Nanobody design against the bromodomain of bromodomain testis-specific protein

The target was the bromodomain of human bromodomain testis-specific protein.

Target sequence: RLTNQLQYLQKVVLKDLWKHSFSWPFQRPVDAVKLQLPDYYTIIKNPMDLNTIKKRLENKYYAKASECIEDFNTMFSNCYLYNKPGDDIVLMAQALEKLFMQKLSQM

Starting nanobody, numbered sequentially along the chain: EVQLVESGGGVVQPGRSLRLSCAASGFTLSEYIMHWVRQAPGKGLEWIGNIQEDGTKYYNPSLKSLVTISRDDSTNTLYLQMNSLRAEDTAIYYCARLAPGAGMVSIFRAMDSWGKGTLVTVSS

Folding the sequences together gives this model.
Amino acid sequence: RLTNQLQYLQKVVLKDLWKHSFSWPFQRPVDAVKLQLPDYYTIIKNPMDLNTIKKRLENKYYAKASECIEDFNTMFSNCYLYNKPGDDIVLMAQALEKLFMQKLSQM
Amino acid sequence: EVQLVESGGGVVQPGRSLRLSCAASGFTLSEYIMHWVRQAPGKGLEWIGNIQEDGTKYYNPSLKSLVTISRDDSTNTLYLQMNSLRAEDTAIYYCARLAPGAGMVSIFRAMDSWGKGTLVTVSS
């Protein structure tokens, strides 16, 4: 069942994140084999990315907004868990998460 | 063999414009996300921007108004147009290819090919 909050997550939150200058690293799943990151799937048990969230919203996978919000938070947490504080990708995720929280507060 | 060769660097006066080229061989540019990166003297690497496979572009917000990235698929060449150059734009400029499937890891470590760089000196 699609709610007004799920429509907001799709049409406002995801759309604005996608346009953000730092969103491009989060727009597709990590391919740890191609990247030669043998420990990625050992450390990250629940991979998540913006395209997966986009497809889940388009296909009405979520029953309620909290499930979608959990996927966004998983995406950010995975980045912080795998990488080190101060890494370029962590700084980009923090900026993107700040925008996410700002848009979410307006829901 | 994958090869990236930057050119077009040199000494330019403040306020001028400059276009850098990156000639690619051994692969097709439009199949990869391509980046421009720079390193000012005594500084770390600074990401300038990229062009996606489909032509979509993302820029470092601090440089967005000063730079434009483009790609000519017929010549397999990547370009960086820089306008209103300032002394702080003095740097070695690199083009780099992002490894397929890169994301959510350190972006400079995710580059699988780098050019040797071309020096731009902005000086009166």

All structures and outcomes here were computed, not measured, and real binding may differ.

Round 1 gave the binder leucine in place of Tyr58 and tryptophan in place of Pro100. In CDR2, Tyr58 had hydrogen-bonded to target Gln27 and the Trp18 backbone, while Pro100 in CDR3 grazed target Lys34 and Leu35. The variant was predicted to be a far weaker binder than the start. Leu58 still lay against target Ser21 and Trp24 but, lacking a hydroxyl, made neither bond. Binder Gly101 also lost its backbone bond to target Asp31, so either mutation may have mattered.

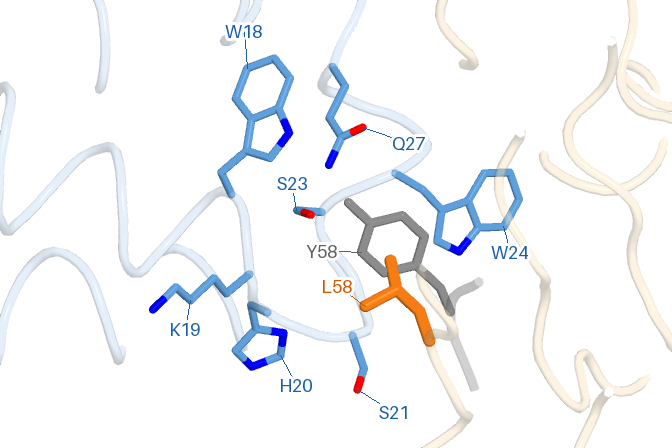
Leucine (orange) in place of Tyr58 (gray), with target residues including Trp18, Trp24 and Gln27 in blue. In every panel, a dashed line is a polar contact in that particular model; the text goes by what most predictions agree on, which may be fewer bonds.

Round 2 put methionine in place of His35, threonine in place of Tyr58 and serine in place of Met104. The first two had touched target Trp24, and Met104 had nestled among target Phe26, Val30 and Asp49. Predicted affinity was far lower than for the running best. No reliable complex emerged, though small, polar serine would plausibly fill methionine's space poorly.

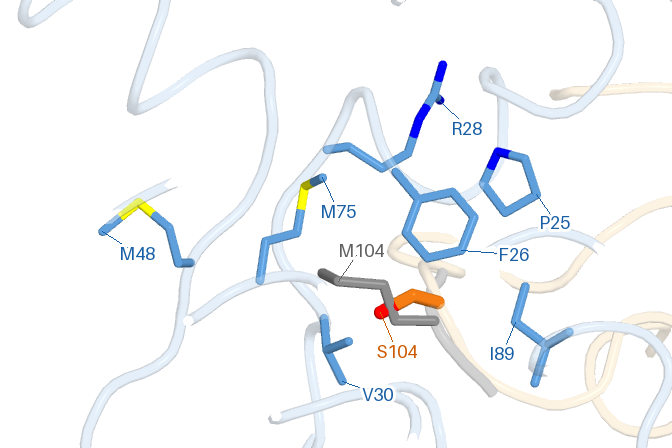
Serine in place of Met104, with target Pro25, Phe26 and Val30.

Round 3 put methionine in place of both Asn50 and Glu53, tryptophan in place of Ala99 and histidine in place of Phe108. Glu53 had formed a salt bridge with target Arg28, and the Phe108 backbone had bonded to target Asp88; the other two made little contact. Computed binding strength shrank sharply. The binder could not be placed with confidence, leaving the cause open.

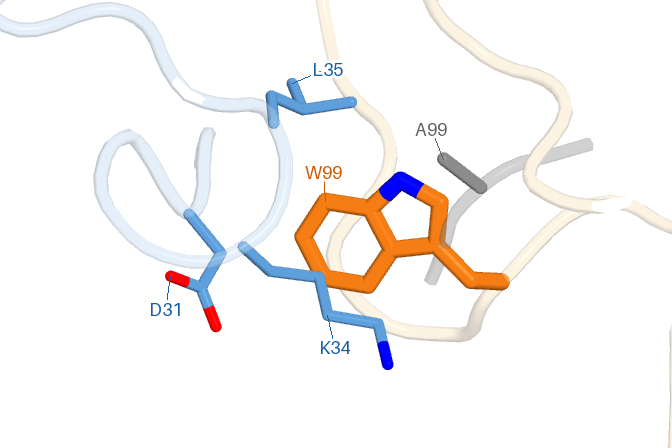
Tryptophan in place of Ala99, with target Asp31, Lys34 and Leu35.

Round 4 tried phenylalanine in place of His35, beside target Trp24, and leucine in place of both the salt-bridging Glu53 and Gly103, which had skimmed target Pro25, Val30 and Leu35. Judged against the running best, these conferred greatly diminished binding in the model. Leu103 met target Pro25 and Arg28, but the salt bridge vanished, as did backbone bonds from binder Gly101 and Met104. Lost charge pairing and a crowded CDR3 were both plausible causes.

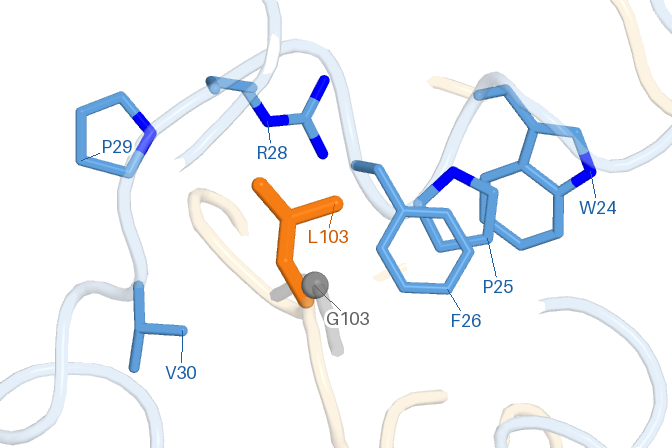
Leucine in place of Gly103, with target Pro25, Arg28 and Val30.

Round 5 introduced methionine in place of His35, asparagine in place of Tyr58, threonine in place of Tyr59 and isoleucine in place of Gly103. The Tyr59 backbone had bonded to target Ser21. With these mutations, recognition of the target was expected to deteriorate. Ile103 took over binder Met104's backbone bond to target Pro25, but positions 58 and 59 lost their hydrogen bonds, which perhaps outweighed new packing elsewhere.

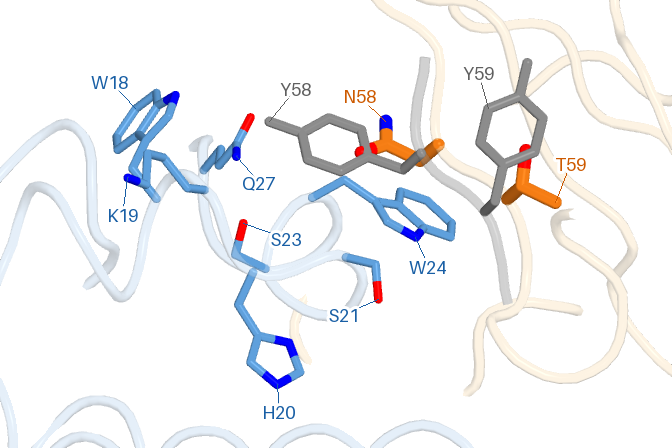
Asparagine in place of Tyr58 and threonine in place of Tyr59, with target Ser21, Trp24 and Gln27.

Round 6 put leucine in place of Gln52, lysine in place of Pro100 and glycine in place of Ala102. Gln52 had hydrogen-bonded to target Arg28, while the others only brushed the target. According to the model, this likely enhanced binding, and it replaced the start as the running best. Lys100 rested on target Lys34 and binder Asn50 on target Trp24, while Leu52 gave up the hydrogen bond. These contacts did not clearly explain the gain.

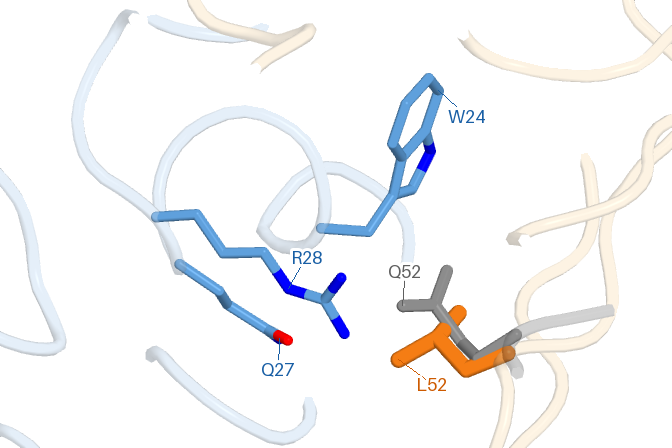
Leucine in place of Gln52, with target Trp24, Gln27 and Arg28.

Round 7 tried phenylalanine in place of His35, glutamate in place of Ala99, lysine in place of Phe108 and valine in place of Ala110. His35 had adjoined target Trp24, the alanines had grazed target Leu35, and Phe108 had grazed target Asp88. The variant was modelled as a far weaker binder. Glu99 and Val110 reached Leu35, but binder Trp47 left Trp24 and binder Tyr58 lost its bond to target Trp18. Trp47 had lost the same contact in round 4, suggesting crowding by Phe35.

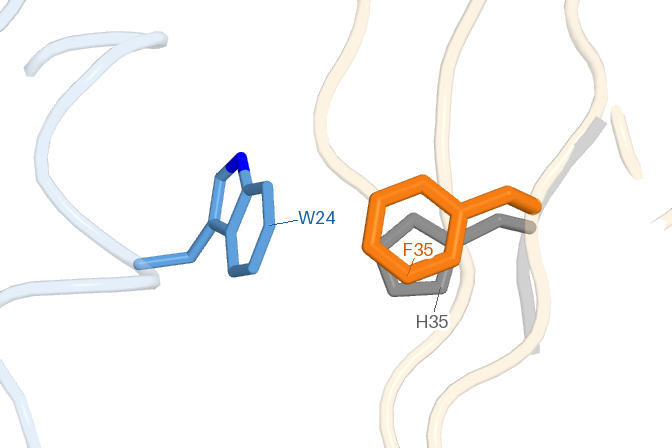
Phenylalanine in place of His35, with target Trp24.

Round 8 put methionine in place of Ile33, threonine in place of Lys57 and glutamine in place of Leu98. Ile33 in CDR1 had leaned on target Arg28 and Leu98 on target Trp24, while Lys57 had no lasting contact. Predicted affinity was similar, and the running best stayed. Met33 reached Trp24 as polar Gln98 largely withdrew from it, so a gain and a loss may have cancelled.

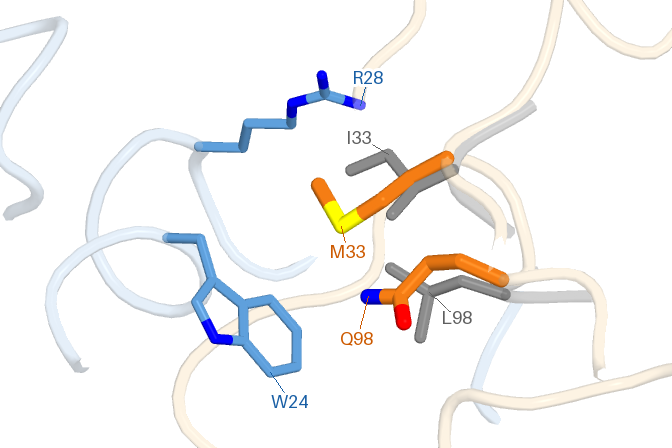
Methionine in place of Ile33 and glutamine in place of Leu98, with target Trp24 and Arg28.

Round 9 paired methionine in place of Ile33, beside target Arg28, with proline in place of Lys100, beside target Lys34. Computed binding strength grew, and both mutations were carried forward. Pro100 kept the Lys34 contact, and Met33 spanned target Trp24 and Arg28. Its longer, flexible side chain probably helped cover the indole ring, this time with binder Leu98 intact, although its effect was not isolated.

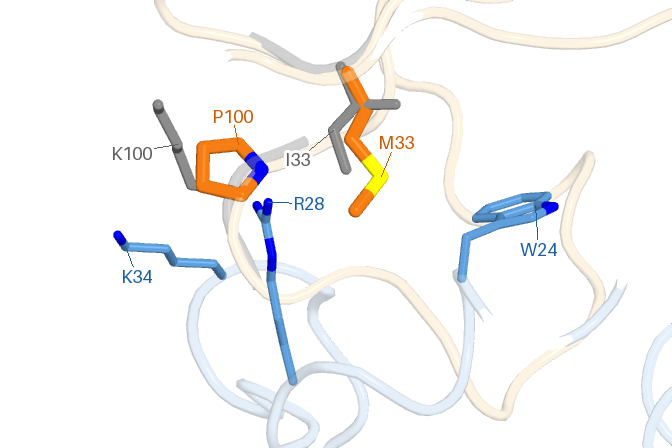
Methionine in place of Ile33 and proline in place of Lys100, with target Trp24, Arg28 and Lys34.

Round 10 introduced glutamine in place of Leu52, phenylalanine in place of Tyr58, lysine in place of Pro100 and proline in place of Met104. Leu52 had made little contact, Tyr58 had held its hydrogen bonds, Pro100 had touched target Lys34, and the Met104 backbone had bonded to target Pro25 and Asn83. Against the running best, the set conferred much poorer predicted binding. Phe58 and Pro104 packed against the target but made none of those bonds. Phenylalanine lacks the hydroxyl and proline the backbone NH, and either absence could have contributed.

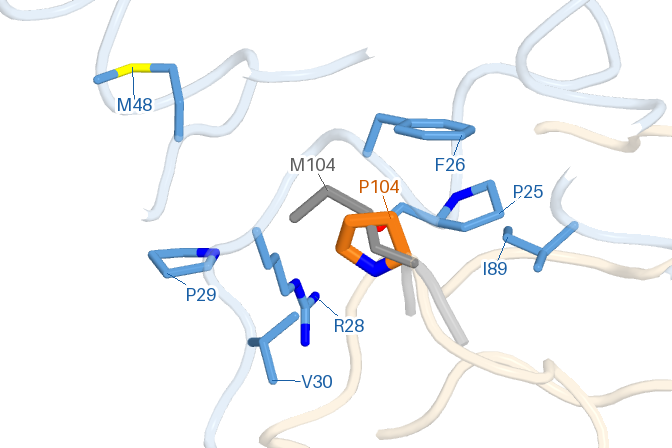
Proline in place of Met104, with target Pro25, Phe26, Val30 and Ile89.

Round 11 put asparagine in place of Tyr58, leucine in place of Gly102 and tryptophan in place of both Leu98 and Ala110. Tyr58 and Leu98 had flanked target Trp24, and the small residues had skimmed target Leu35. Recognition was expected to deteriorate severely. No dependable binding geometry was found, so added bulk and the missing tyrosine remained only suspects.

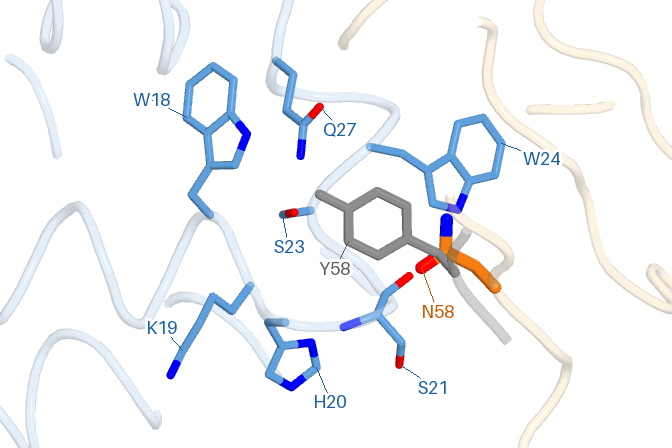
Asparagine in place of Tyr58, with target Trp18, Trp24 and Gln27.

Round 12 tried isoleucine in place of Met33, which had covered target Trp24 and Arg28, and alanine in place of Gly102, near target Leu35. From what the model said, this likely diminished binding. Ala102 settled against Leu35, but Ile33 lost Trp24 and scarcely reached Arg28, consistent with methionine's length being useful.

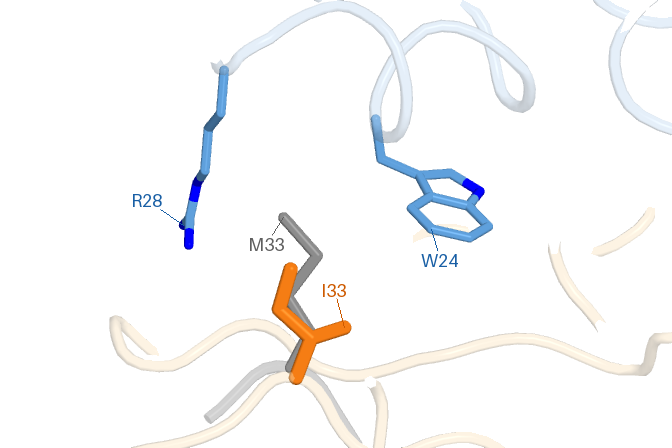
Isoleucine in place of Met33, with target Trp24 and Arg28.

Round 13 put glutamine in place of Leu52, threonine in place of Lys57, alanine in place of Gly102 and proline in place of Ser106. Only Ser106 had made firm contact, a hydrogen bond to target Asp88. The variant was predicted to be a stronger binder and became the running best. Gln52 bonded to target Gln27, and Pro106 sat against target Asp87 and Ile89. The new bond, the ring's packing or a stiffer loop may have outweighed the losses, which included binder Met104's bond to target Pro25.

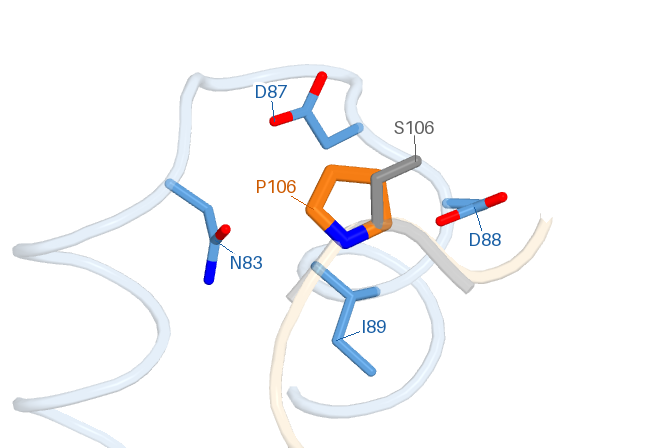
Proline in place of Ser106, with target Asp87, Asp88 and Ile89.

Round 14 put glycine in place of both Ala102, near target Leu35, and Pro106, against target Asp87 and Ile89. Predicted affinity was slightly lower. Gly106 kept little of proline's packing and binder Ile107 lost its backbone bond to target Asp88, perhaps partly offset by new packing from binder Val105.

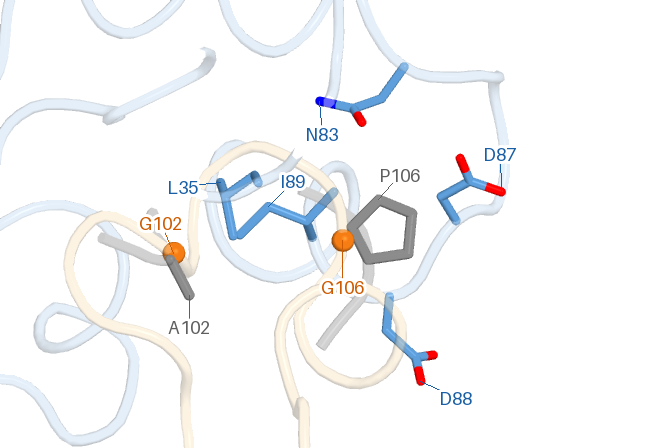
Glycine in place of Pro106 and Ala102, with target Leu35, Asp87 and Ile89.

Round 15 tried lysine in place of Pro100, glycine in place of Ala102 and aspartate in place of Phe108. All had made only glancing contacts, around target Lys34, Leu35 and Asp88. Computed binding strength persisted at about the same level, and the running best stayed. Lys100 met Lys34 and binder Met104 regained its bond to target Pro25, possibly balancing binder Ile107's departure from target Trp24 and Met92.

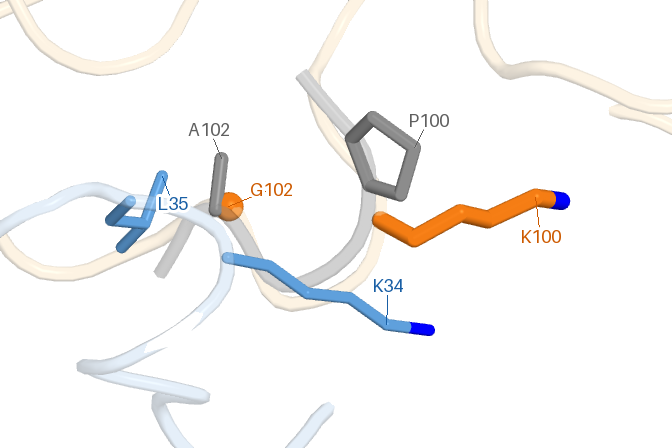
Lysine in place of Pro100 and glycine in place of Ala102, with target Lys34 and Leu35.

The best design came from round 13 and was predicted to bind far better than the start. It carried methionine in place of Ile33, threonine in place of Lys57 and proline in place of Ser106.

Final sequence: EVQLVESGGGVVQPGRSLRLSCAASGFTLSEYMMHWVRQAPGKGLEWIGNIQEDGTTYYNPSLKSLVTISRDDSTNTLYLQMNSLRAEDTAIYYCARLAPGAGMVPIFRAMDSWGKGTLVTVSS

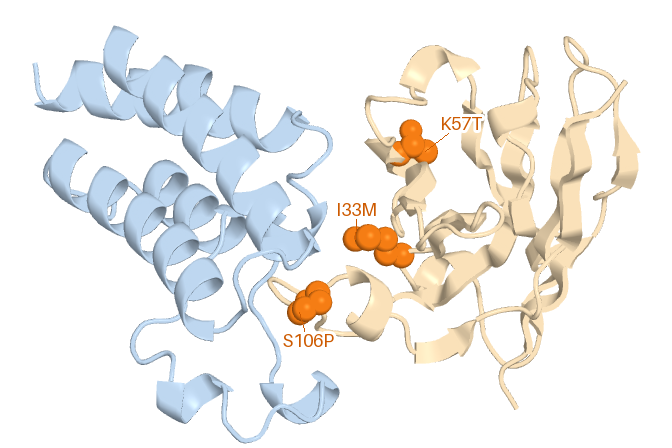
The final complex, with the target pale blue, the binder pale orange and side chains differing from the start as orange spheres.

Overall, the predictions favored surrounding target Trp24 with aromatic and hydrophobic side chains: binder Met33, His35, Trp47, Tyr58, Leu98 and Ile107. In CDR2 they favored polar partners, with Tyr58 bonding to target Trp18 and Gln27, and acidic Glu53 pairing with target Arg28. In CDR3 they favored flexible, nonpolar Met104 against target Phe26 and Val30, proline at 106, and backbone bonds to target Asp31, Asn83 and Asp88. Binder positions 52, 57, 100, 102 and 108 tolerated some variation. The predictions argued against replacing binder His35, Glu53, Tyr58 or Met104, or enlarging Ala99, Gly103 or Ala110, although each of these mutations was only tried alongside others.